Biochemist: The target is an NAD-binding protein from Actinomycetes, possibly just one domain of it: MDAATGKLLANLALGVTLQGLVEALRLGRANGLDAAAVLGLLEGTGLGAIAGMKGPSITDGTFGDTQFSADLLAKDARLMLRSTPDPLPAVTALLQSLTEAQRAGAGDDDIAVVTRPELG

The starting nanobody, numbered sequentially rather than by an antibody scheme, is: QVQLQESGGGLVQAGGSLRLSCAASGYTGSFYEMGWYRQAPGKEREFVAAIIMGGFAYYADSVKGRFTISRDNAKNTVYLQMNSLKPEDTAVYYCAAAKTGGDEYDYWGQGTQVTVSS

Structural biologist: Every structure and every verdict on binding here comes from computation, not measurement.

Biochemist: The binder's G55, in CDR2, has no lasting contact with the target. Where does G55->I stand relative to the starting design?

Structural biologist: Ahead in predicted binding, so it becomes the parent. I55 rests against the target's helical A49 and M53, probably burying nonpolar surface that glycine cannot reach. The binder's own M53 gains contact with target K54 and F68, while its I52 lets go of A10 and L14.

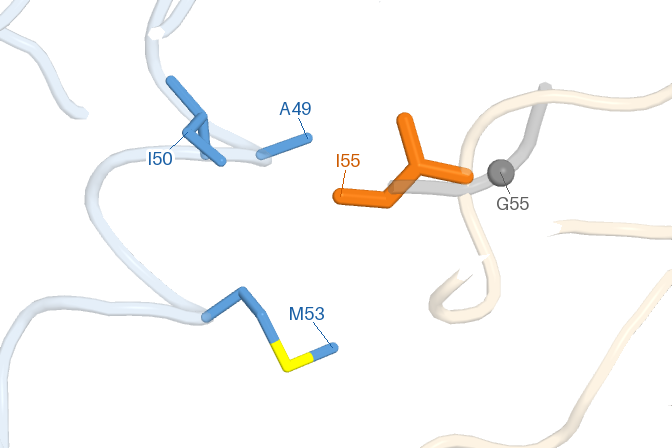
G55->I near target A49, I50 and M53, with the old side chain gray, the new one orange and target residues blue. Throughout, dashed lines are the polar contacts of just the one model drawn; the discussion ignores those that don't recur across predictions.

Biochemist: In CDR1, the binder's S30 has a backbone hydrogen bond to target Q67. How does S30->F change binding?

Structural biologist: It erodes predicted binding. F30 keeps that bond and lies against target M53 and Q67, but the binder's F31 loses its backbone bond to Q67, and some nearby packing goes too. The bulky ring may displace its neighbors.

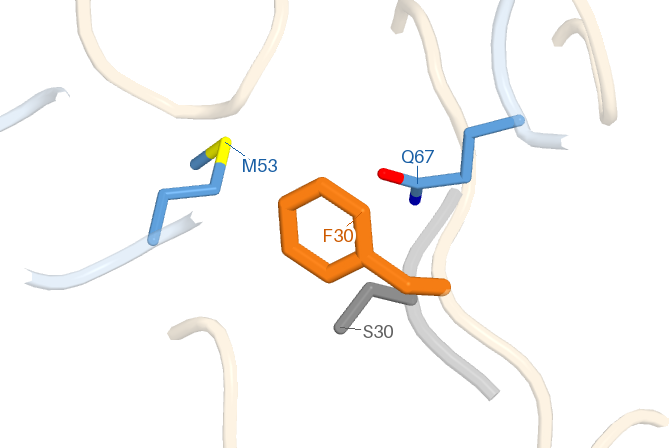
S30->F with target M53 and Q67.

Biochemist: The binder's E104, in CDR3, makes no persistent contact. Can I order E104->D without losing binding?

Structural biologist: Yes, predicted binding holds about steady, and the parent stays. D104 doesn't engage the target either, so shortening the side chain while keeping its charge probably matters little.

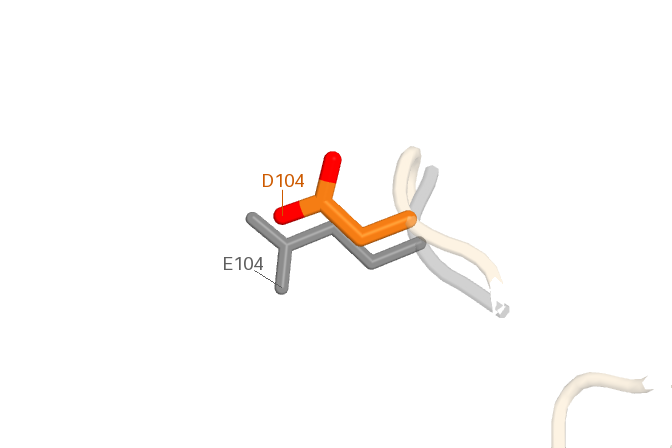
E104->D, with no target residue near enough to draw.

Biochemist: Back to the binder's S30 and its backbone bond to target Q67. Where does S30->G stand?

Structural biologist: About level in the predictions, so it isn't adopted. Glycine makes the same bond, which suggests the serine side chain adds little.

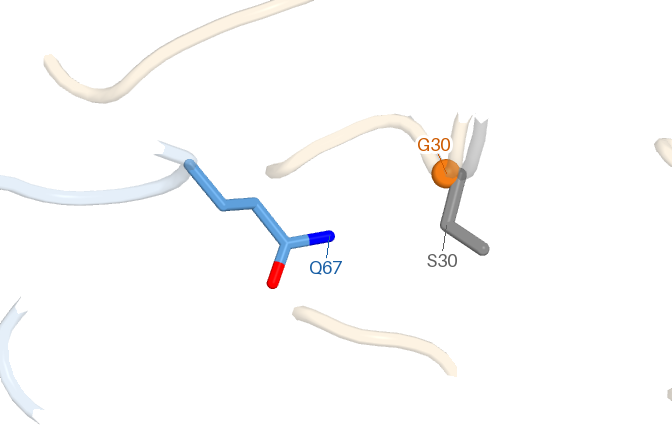
S30->G with target Q67.

Biochemist: The binder's Y58, in CDR2, lies on A3, G6 and K7 of the target's first helix. What does Y58->F do?

Structural biologist: It weakens predicted binding. F58 keeps those contacts and reaches target M1, but the binder's D61 loses M1, and its M53 loses K54 and F68. The hydroxyl may help position the binder, though no hydrogen bond from it is evident.

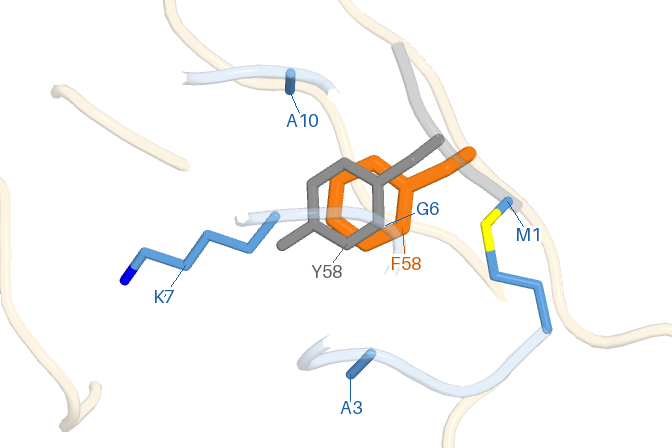
Y58->F with target M1, A3, G6, K7 and A10.

Biochemist: Can I safely order Y58->R, replacing that ring on target A3, G6 and K7?

Structural biologist: No, predicted binding drops steeply. No reliable pose emerges, so I can only infer that a flexible, positive side chain near target K7 is a poor substitute for the ring.

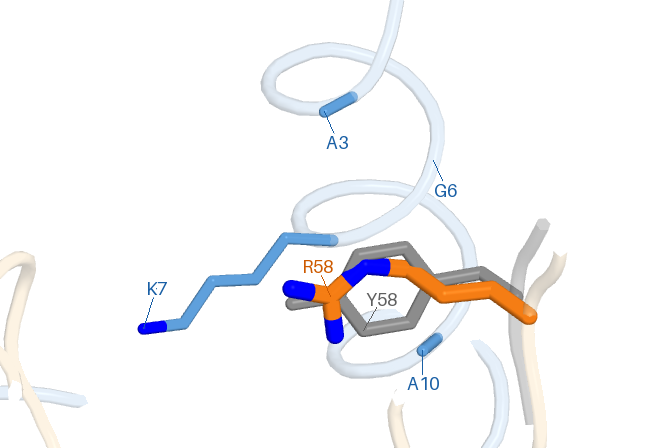
Y58->R with target A3, G6, K7 and A10.

Biochemist: And where does Y58->N, on the same stretch of helix, stand?

Structural biologist: Far behind the parent in predicted binding. N58 reaches only target G6, while the binder's M53 loses F68 and its D61 loses M1. Asparagine is probably too small to cover the helix.

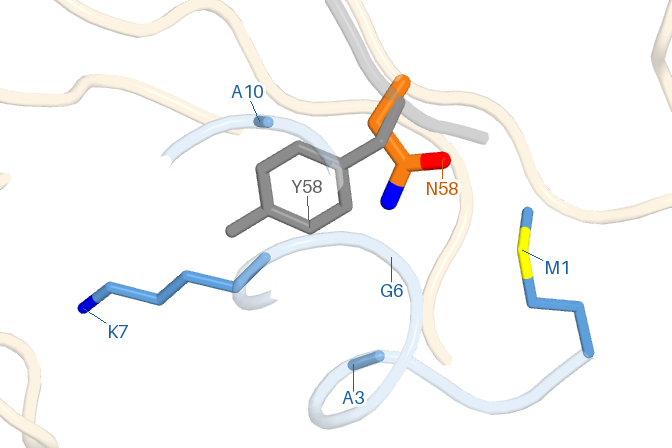
Y58->N with target M1, A3, G6, K7 and A10.

Biochemist: In CDR1, S30 bonds to target Q67, while Y32 sits against target K7 and F68 and hydrogen-bonds to N11. How does S30->R + Y32->R change binding?

Structural biologist: It boosts predicted binding greatly, making this the new parent. R30 rests on target Q67, and R32 on F68 and L72. The binder's I52 gains A10 and F68, and its M53 gains I111. However, its Y58 loses A3, and its G101 and G102 lose backbone bonds to Q67 and K7. R30 and R32 also sit near like charges, target K54 and K7 respectively. Rearranged packing may help, but the contacts don't explain so large a gain, and neither mutation can be credited alone.

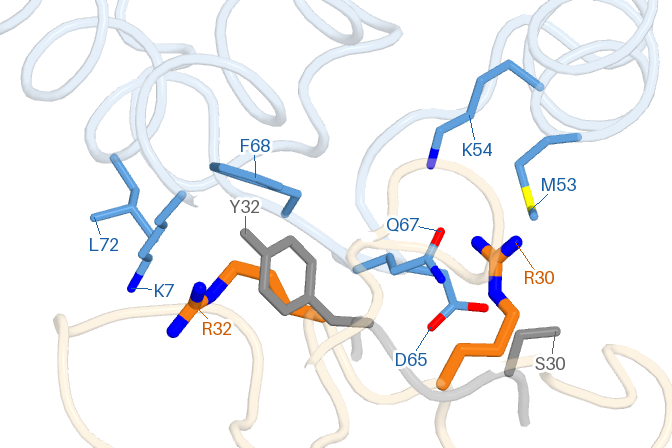
S30->R + Y32->R with target K7, M53, K54, D65, Q67, F68 and L72.

Biochemist: The binder's G101, in CDR3, only grazes target L72. Can I order G101->A without losing binding?

Structural biologist: Yes, binding is expected to stay about the same, so the parent stands. A101 just brushes target S69 and L72, apparently too lightly to matter.

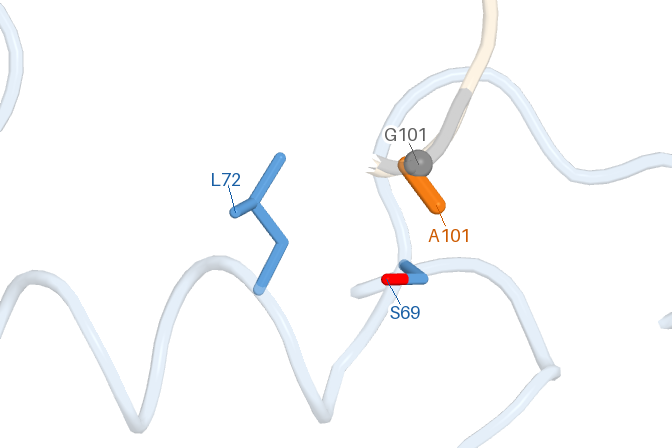
G101->A with target S69 and L72.

Biochemist: Next door, the binder's T100 also skims target L72. Where does T100->I stand?

Structural biologist: Behind the parent in predicted binding. I100 finds no lasting contact, and the binder's M53 loses target I111. The extra nonpolar bulk seems to buy nothing, though the cause of the drop is unclear.

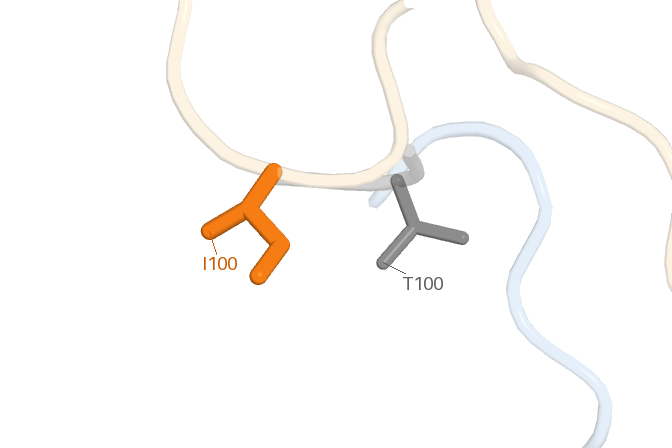
T100->I, with the old binder laid onto the new pose and no target residue near enough to draw.

Biochemist: The binder's F56, in CDR2, covers the target's helical A10, A13 and L14. What does F56->P do?

Structural biologist: It sharply erodes predicted binding, leaving no trustworthy pose. Proline takes a large ring off a nonpolar patch and constrains the backbone, and either could be responsible.

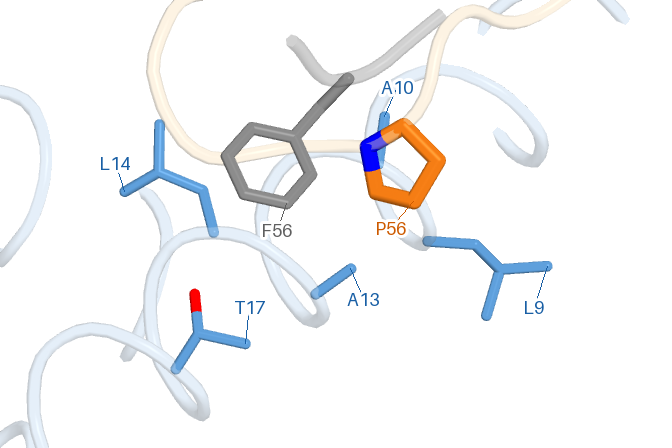
F56->P laid onto the parent's pose, with target L9, A10, A13, L14 and T17.

Biochemist: The binder's M53, in CDR2, touches target L14, K54, Q67, F68 and I111. Can I order M53->I without losing binding?

Structural biologist: Yes, binding is predicted to improve, and this becomes the parent. I53 keeps L14, Q67 and F68 but gives up K54 and I111. A compact, less flexible side chain may fit here at a lower entropic cost, although the contacts alone don't show why it helps.

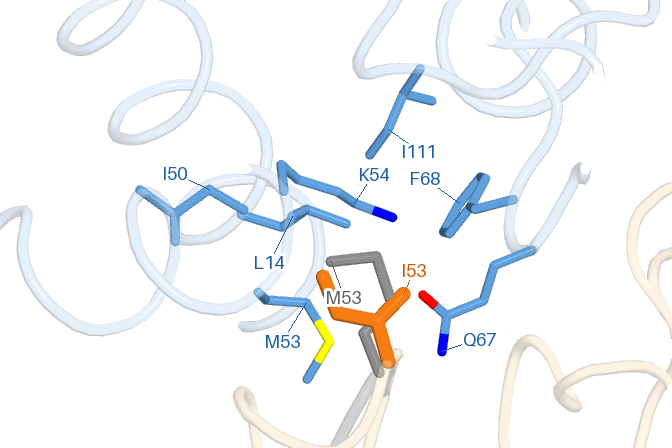
M53->I with target L14, I50, M53, K54, Q67, F68 and I111.

Biochemist: In this parent, Y58 lies on target G6, K7 and A10, while T100 rests on target T66 and Q67 and shares a backbone hydrogen bond with S69. Where does Y58->F + T100->N stand?

Structural biologist: Far behind in the predictions, with no dependable pose. Both mutations alter residues that touch the target, and this variant can't separate their effects.

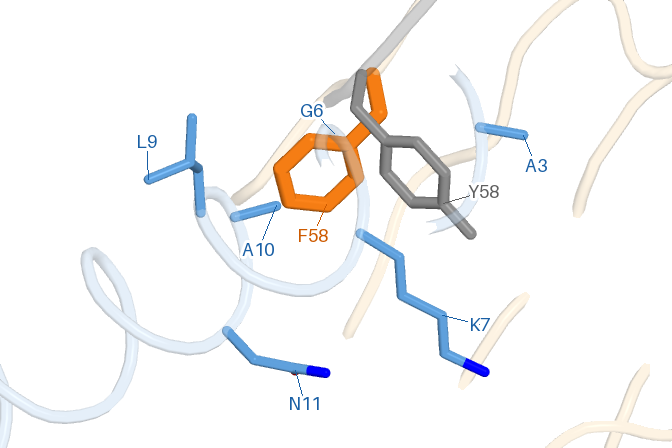
Y58->F from the double mutant, laid onto the parent's pose, with target A3, G6, K7, L9, A10 and N11.

Biochemist: How does Y58->P, replacing the ring over target G6, K7 and A10, change binding?

Structural biologist: Predicted binding falls heavily, again without a convincing pose. Proline likely cannot cover the helix, and it may also distort the binder's strand.

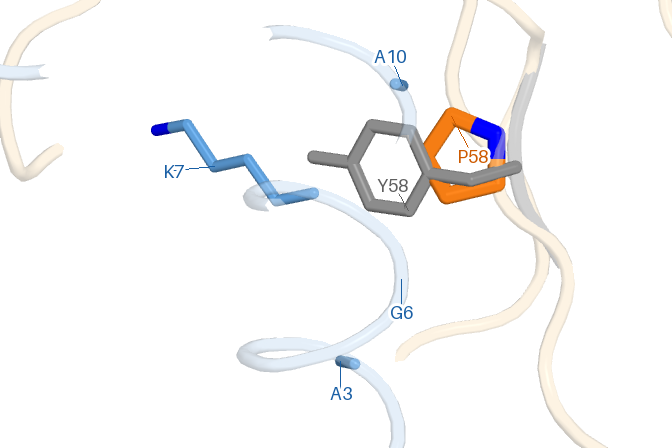
Y58->P laid onto the parent's pose, with target A3, G6, K7 and A10.

Biochemist: Can I order Y58->F alone in this parent, at that same G6, K7 and A10 site?

Structural biologist: No, predicted binding drops a long way, and the pose is uncertain. So this mutation suffices for a large loss without T100->N. It costs more than in the earlier parent, suggesting that this arrangement depends more on the hydroxyl.

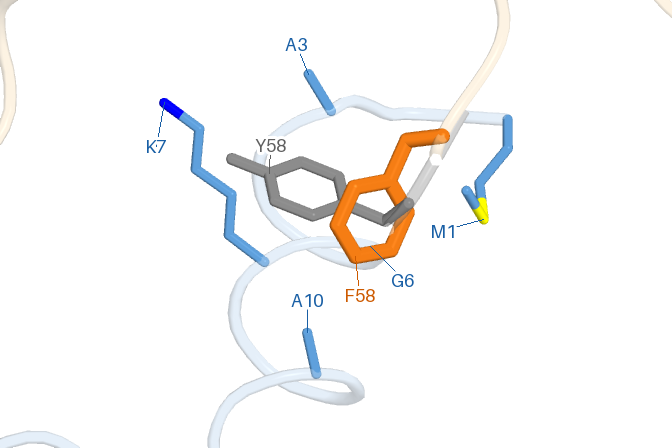
Y58->F with target M1, A3, G6, K7 and A10.

Biochemist: The binder's R32 lies against target F68 and L72, close to the positive K7. Where does R32->F stand?

Structural biologist: Far behind in predicted binding, despite removing that like charge. F32 touches target L14, Q67 and F68 but not L72. The binder's I52 trades F68 for N11 and L14, its R30 swaps packing on Q67 for a backbone bond, and its F31 loses its bond to Q67. The ring probably settles differently from arginine and shifts its neighbors.

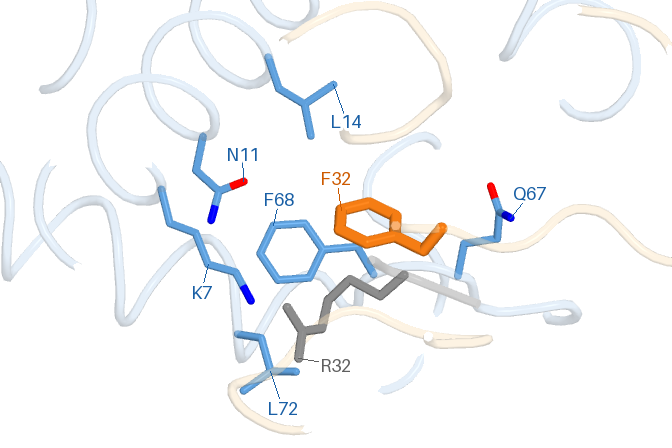
R32->F with target K7, N11, L14, Q67, F68 and L72.

Biochemist: Which design comes out best overall?

Structural biologist: The one carrying S30->R + Y32->R + M53->I + G55->I, with a confidently modelled interface and far better predicted binding than the start: QVQLQESGGGLVQAGGSLRLSCAASGYTGRFREMGWYRQAPGKEREFVAAIIIGIFAYYADSVKGRFTISRDNAKNTVYLQMNSLKPEDTAVYYCAAAKTGGDEYDYWGQGTQVTVSS

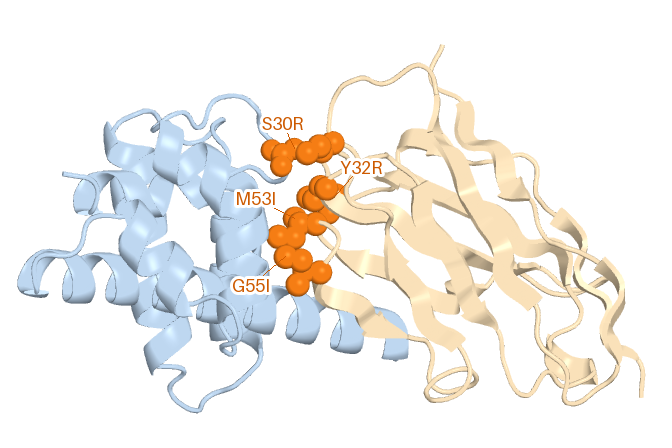
The final complex, target pale blue and binder pale orange, with side chains that differ from the start as orange spheres.

Biochemist: What does this target want from a binder?

Structural biologist: The predictions favor nonpolar CDR2 side chains against the target's helices and the loop around Q67 and F68. The binder's I52 sits on A10 and F68, I53 on L14, Q67 and F68, I55 on A49 and M53, and F56 on A13 and L14. Position 58 favors tyrosine, over target G6, K7 and A10, above every replacement tried.

In CDR1, they favor the arginine pair at 30 and 32, resting on target Q67, F68 and L72 despite nearby lysines. Threonine is preferred to isoleucine at binder position 100, while 101 and 104 tolerate conservative changes. The binder's E33 and D103 form salt bridges with target K7 and K75, though neither is tested by mutation.

The predictions argue against phenylalanine at 30 or 32, proline at 56, and giving up Y58, even just its hydroxyl.